Designing a nanobody against a Sphingomonas PqqD family protein

The target was a PqqD family protein, or possibly one domain of it, from an unclassified Sphingomonas.

Target sequence: MSDKVYRASEGVIFSEVEGETILLDTDSDKAFGLDAVAAHIWGLLQGDGKTRAQLIDAITQFYAVDRQLAGNDLDTLLDHLVDKKLVVCQLS

Starting nanobody, numbered sequentially along the chain: QVQLQESGGGLVQPGGSLRLSCAASGSTKVPLIMGWYRQVPGKERELVATIFLDGNPYFADSARGRFTISRGNAKNTVYLQMNNLKPEDTAVYYCWSVYRDGGLTSTWGQGTQVTVSS

This is the structural model for those sequences.
Amino acid sequence: MSDKVYRASEGVIFSEVEGETILLDTDSDKAFGLDAVAAHIWGLLQGDGKTRAQLIDAITQFYAVDRQLAGNDLDTLLDHLVDKKLVVCQLS
Amino acid sequence: QVQLQESGGGLVQPGGSLRLSCAASGSTKVPLIMGWYRQVPGKERELVATIFLDGNPYFADSARGRFTISRGNAKNTVYLQMNNLKPEDTAVYYCWSVYRDGGLTSTWGQGTQVTVSS
């Protein structure tokens, strides 16, 4: 059964500046800031990307959080990033 | 609040070079991103090049290999060195920056004309 894979959009450049990850969508003049947790997740989305389950696994290994809470917070973040076209979602 | 002042535009023959400069003032905050967009009349502004505060640059395909971008020592100035200029590089070049003022805020310069004509 195929699962959704999330990965960073190709037209988004980024760099770490003053402890924050700053994203720039090269197709627009919009810049976006990510806090430390969101930036960590953004790093996991580079290259081939990750499924939701893989992201939750990585989050719960790094942070002392309940898996269901991590999933809920992750879903909120991913929905936002997909809405801003900073992340794409594809069936694998 | 941040104000951008461009300079260095002008008329040049194909194959020639120009160096654009832009200085940010009006705030003690150093811009997180500085860069250049350009606009041909009747077309949308397009990204030419940007550089992050850490020195990480990006170039649009049309500029890659011909243009370089750098920031001055105080990091409130950006330079665009344009080499091997072509007639299709003719445009108004706008300095652009992103800085933190609560959230992320961007601002534009007034633009400087670059004309490449044989």

Every structure and binding outcome here was predicted by computation, and none was measured.

The first design carried L32P in the binder's CDR1. Computed against the starting nanobody, which served as the template until a design beat it, the outcome was flat for binding. Leu32 had rested against the target's Val17, whereas proline lay against the target's Ile22, and the binder's Arg100 gained a salt bridge to the target's Glu18. One nonpolar contact had apparently been traded for another of similar worth, and the edit was not kept.

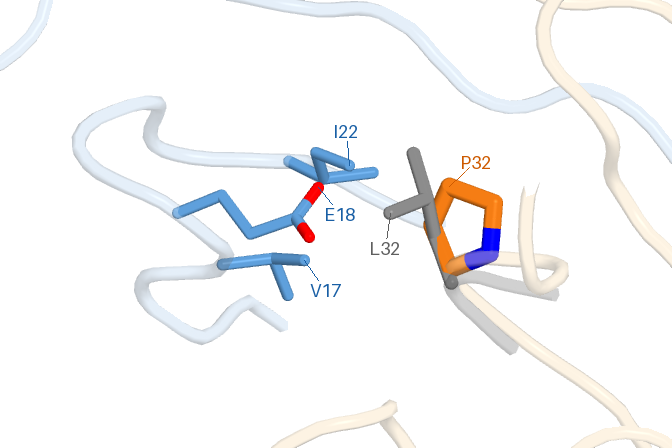
L32P beside target residues Val17, Glu18 and Ile22, with the old side chain in gray, the new one in orange and the target's residues in blue. Each close-up shows one of several predicted models, with close polar atoms joined by dashes; a bond that most other predictions lack is treated as absent in the text.

The next edit was D54G in CDR2. All told, this variant was predicted to bind much like the template. Asp54 had formed a hydrogen bond to the target's Ser15. Glycine made no lasting contact, and the neighboring binder residue Leu53 came away from the target's Glu18. Neither contact seemed essential, perhaps because polar groups at a surface can be satisfied nearly as well by water. The template stayed as it was.

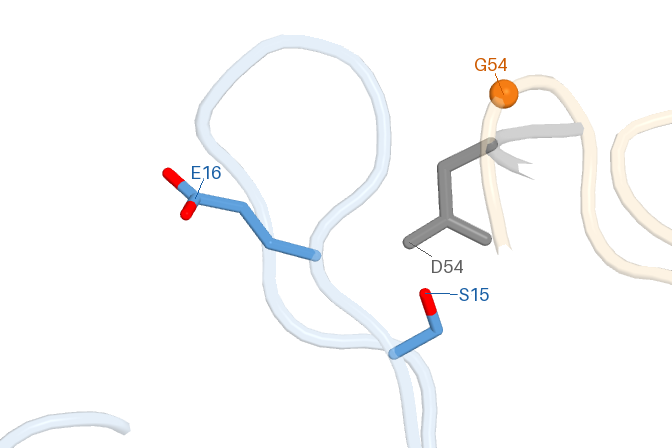
D54G with target residues Ser15 and Glu16.

After T50V, also in CDR2, predicted affinity for the target improved. Both threonine and valine sat against Leu24, on a strand of the target. The two side chains have nearly the same shape, but valine carries a methyl group where threonine has a hydroxyl. The likely gain was a better chemical match, since a hydroxyl pressed against leucine gives up water and gets no hydrogen bond from that side chain in return. This design became the template.

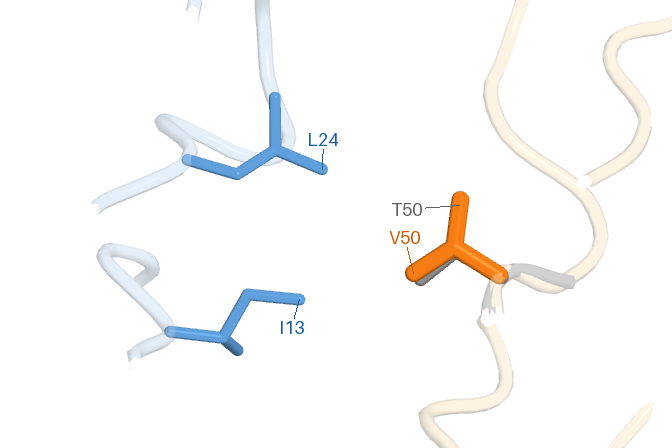
T50V with target residues Ile13 and Leu24.

I'd call Y58F, the CDR2 edit that followed, neutral for predicted binding. Phenylalanine lay against the target's Ile13 and Thr26 just as tyrosine had, although elsewhere the binder's Leu32 lost touch with the target's Val17. This suggested that the ring did the work at position 58 and that the hydroxyl added little. Tyr58 was retained.

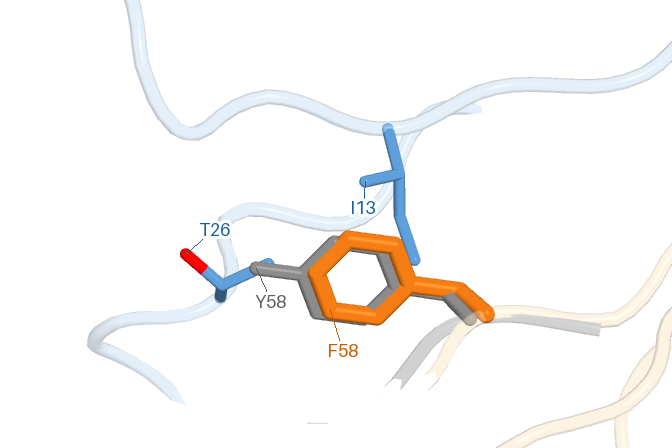
Y58F with target residues Ile13 and Thr26.

The D54T variant's modeled engagement with the target remained steady. Threonine preserved the hydrogen bond that aspartate had made to the target's Ser15 and added contact with its Val17, while the binder's Asn56 also bonded to Ser15. Against that, the binder's Phe52 and Leu53 parted from the target's Val17 and Glu18, respectively. The gains and losses may have canceled, and the edit was set aside.

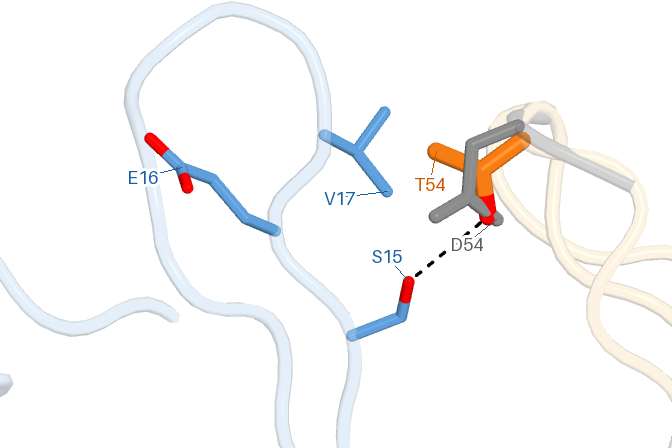
D54T with target residues Ser15, Glu16 and Val17.

With F52T in CDR2, the binder was predicted to grip the target far worse. Phe52 had spread across the target's Ile13, Phe14, Ser15, Val17 and Ile22, a largely nonpolar stretch of strand surface. Threonine reached only Ser15, and the binder's Leu53 also lost the target's Glu18. A small polar side chain probably left bare much of what the broad ring had covered. The template kept Phe52.

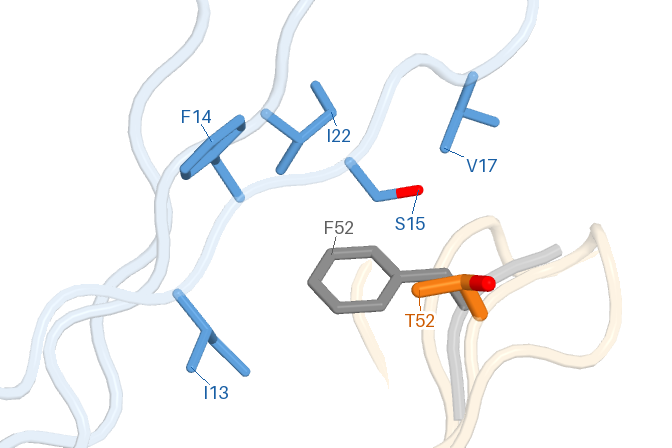
F52T with target residues Ile13, Phe14, Ser15, Val17 and Ile22.

L32P was then computed against the template containing Val50, and the outcome was again flat for binding. Position 32 shifted from the target's Val17 to its Ile22, and the binder's Arg100 paired with the target's Glu18, as before. Around the target's Asp29, the binder's Ser106 gained a hydrogen bond to the backbone while its Tyr37 lost a packing contact. The rearrangement brought no evident net benefit, and Leu32 stayed.

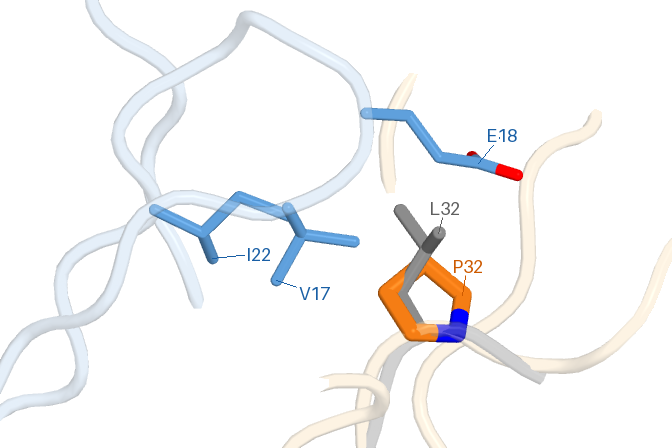
L32P with target residues Val17, Glu18 and Ile22.

All told, the F52L variant was predicted to bind the target far more weakly. Leucine is hydrophobic, yet of the target surface that Phe52 had covered it touched only Ser15, just as threonine had. The target's Glu18 gained a salt bridge from the binder's Arg100 and lost contact with its Leu53. Nonpolar character alone therefore seemed insufficient, and the reach and flat face of the ring probably mattered. The edit was dropped.

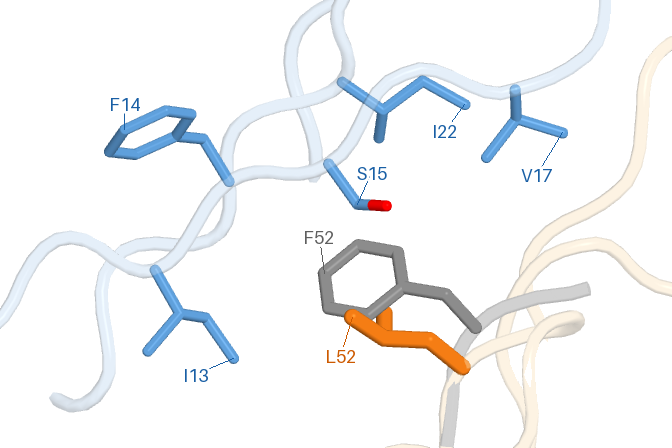
F52L with target residues Ile13, Phe14, Ser15, Val17 and Ile22.

After R100M in CDR3, computed affinity was reduced. Arg100 had formed a salt bridge with the target's Glu20, which methionine only grazed. Methionine offers much of arginine's length and flexibility without its charge, so the loss pointed to the value of a positive group near this acidic residue. Arg100 remained in the template.

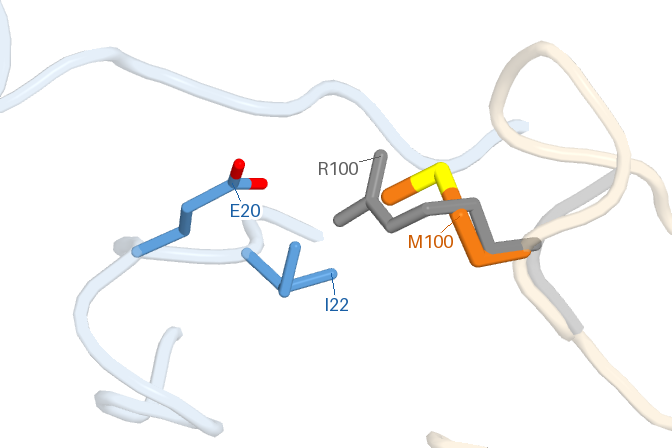
R100M with target residues Glu20 and Ile22.

I'd call Y58K a loser for predicted binding. Tyr58 had spanned the target's Ile13, on a strand, and Thr26, in a loop, but lysine held only Ile13. Its slender chain presumably could not stand in for the width of a ring, and its charge gained no salt bridge in compensation. The edit was not carried forward.

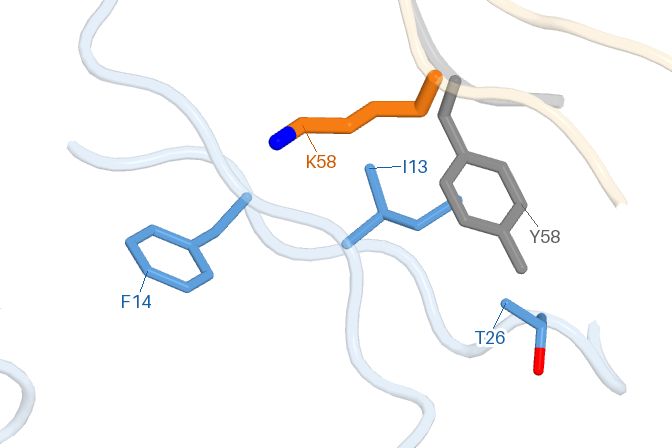
Y58K with target residues Ile13, Phe14 and Thr26.

The Y58I variant's modeled engagement with the target faded sharply. Isoleucine likewise kept the target's Ile13 and lost its Thr26, and this time the binder's Phe52 also slipped off Ile13. A shorter side chain, branched close to the backbone, may have disturbed the way both aromatic positions met that residue, which could explain the heavier cost than with lysine. Tyr58 stayed.

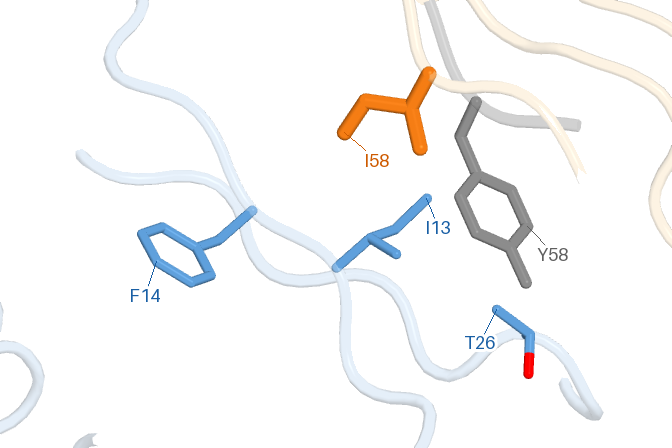
Y58I with target residues Ile13, Phe14 and Thr26.

With L32K, the binder was predicted to grip the target better. Lysine preserved leucine's contact with the target's Val17 and added salt bridges to its Glu18 and Glu20. Here both parts of lysine appeared to be useful: the hydrocarbon stem lay on a nonpolar residue, and the charged tip reached the acids beside it. Lysine had found no such partners at position 58. This design, carrying L32K/T50V, became the template.

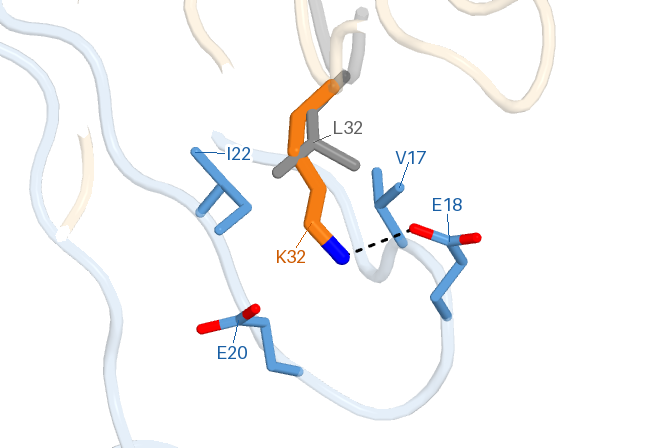
L32K with target residues Val17, Glu18, Glu20 and Ile22.

I33Y in CDR1 was computed against that template, and the outcome was strongly negative for binding. Ile33 had touched the target's Ile22. Tyrosine kept that contact, hydrogen bonded to the same residue's backbone and reached the target's Leu24. Other contacts appeared too, from the binder's Lys32, Leu47 and Trp108 to the target's Ile22, Thr26 and Asp29, respectively. However, Lys32 lost its salt bridge to the target's Glu20, and the binder's Phe52 and Tyr37 lost their packing against the target's Ile22 and Asp29. The bulky ring may have crowded its neighbors out of interactions worth more than the new ones. Ile33 was retained.

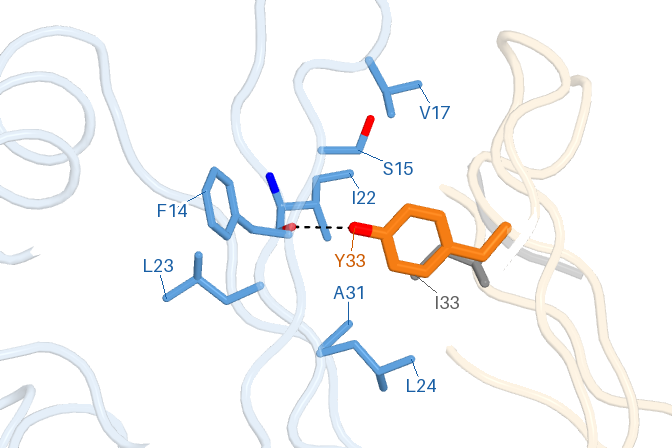
I33Y with target residues including Val17, Ile22, Leu23 and Leu24.

Next came L53G in CDR2. All told, this variant was predicted to bind more strongly. Leu53 had leaned on the target's Val17 and Glu18, whereas glycine scarcely brushed Val17. The gains lay elsewhere. The binder's Lys32 gave up its salt bridge to the target's Glu18 but hydrogen bonded to the backbone of Val17 and settled against Ile22, while the binder's Ile33 reached the target's Leu24. Removing the side chain may have given CDR1 room to seat more closely. The edit joined L32K/T50V in the template.

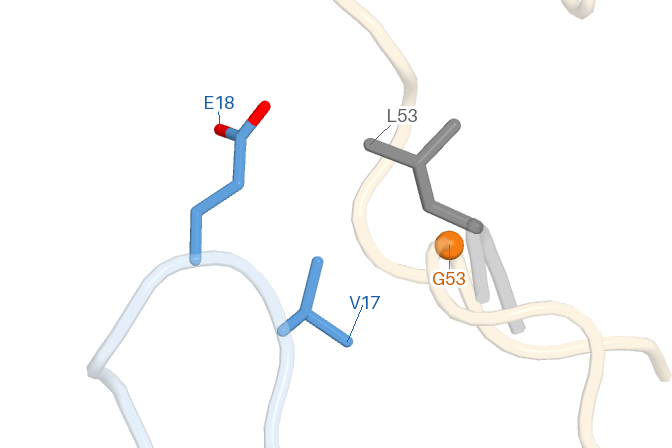
L53G with target residues Val17 and Glu18.

After D54N, expected affinity was essentially unchanged. Asparagine maintained aspartate's hydrogen bond to the target's Ser15 and added one to the backbone of its Glu16. Together with the glycine and threonine designs, this suggested a tolerant position, where gaining or losing a hydrogen bond made little difference. The template kept Asp54.

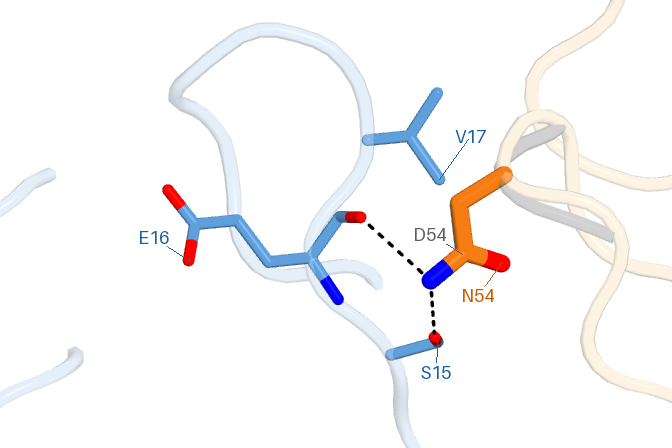
D54N with target residues Ser15, Glu16 and Val17.

I'd call F52M a loser for predicted binding, and by a wide margin. Methionine still reached the target's Ile13, Phe14 and Ser15, but missed Ile22. The binder's Ile33 also came off the target's Ile22 and Leu24, and its Lys32 lost the hydrogen bond to the target's Val17 backbone. A new backbone hydrogen bond from the binder's Asp54 to the target's Ser15 did not make up the difference. The rigid ring seemed to support nearby contacts in a way that a flexible chain could not, and Phe52 stayed.

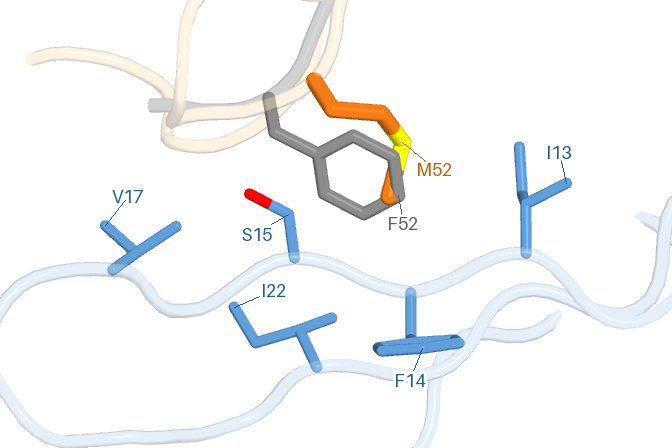
F52M with target residues Ile13, Phe14, Ser15, Val17 and Ile22.

The Y58D variant's computed engagement with the target weakened. Aspartate kept tyrosine's contact with the target's Ile13 but not with its Thr26, while the binder's Asn56 gained a hydrogen bond to the target's Ser15. Positive, nonpolar and negative replacements had now all lost Thr26, which implicated the missing ring more than any particular charge. The edit was discarded.

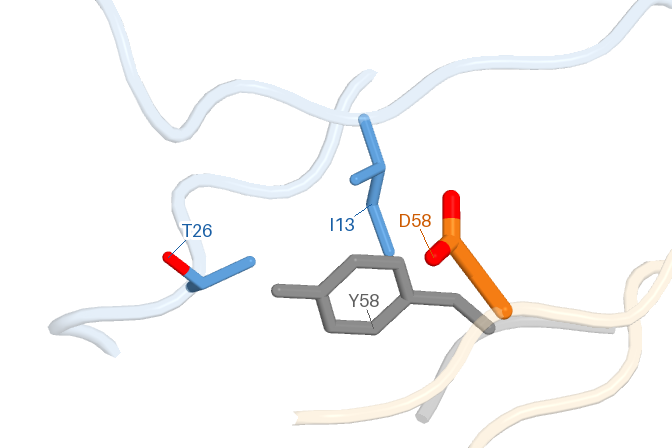
Y58D with target residues Ile13 and Thr26.

The best design overall carried L32K/T50V/L53G. It was predicted to bind far better than the starting nanobody, and its interface was modeled with confidence.

Final sequence: QVQLQESGGGLVQPGGSLRLSCAASGSTKVPKIMGWYRQVPGKERELVAVIFGDGNPYFADSARGRFTISRGNAKNTVYLQMNNLKPEDTAVYYCWSVYRDGGLTSTWGQGTQVTVSS

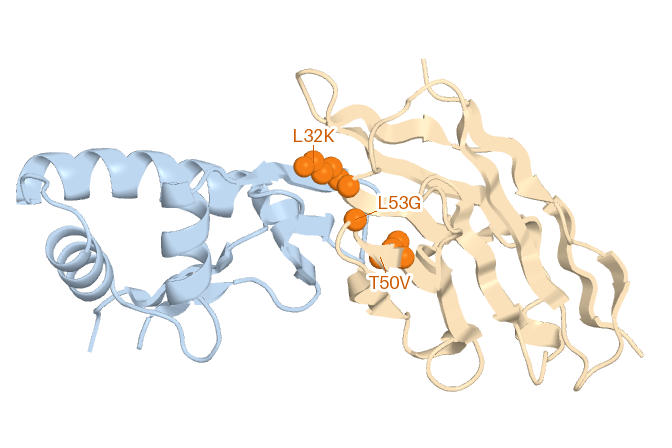
The whole final complex, with the target in pale blue, the binder in pale orange and the side chains that differ from the start as orange spheres.

Against this target, the predictions favored aromatic rings at binder positions 52 and 58. Phe52 covered the target's Ile13, Phe14, Ser15 and Ile22, and either tyrosine or phenylalanine at 58 spanned its Ile13 and Thr26. They also favored compact nonpolar side chains near the target's Leu24, namely the binder's Val50 and Ile33, and positive charges near the target's Glu20, supplied by Lys32 and Arg100. Glycine was preferred to leucine at 53, at least with Lys32 present, while position 54 accepted every replacement tried. The binder's Tyr37, Trp96, Val98, Leu104 and Trp108 also met the target but were never edited, so their preferences remained untested.

The predictions argued against removing either ring, even for another hydrophobic side chain, against giving up the charge at 100, and against the bulk of tyrosine at 33. Overall they favored a close, uncrowded fit over the target's nonpolar strands, with positive side chains reaching the acidic patch alongside.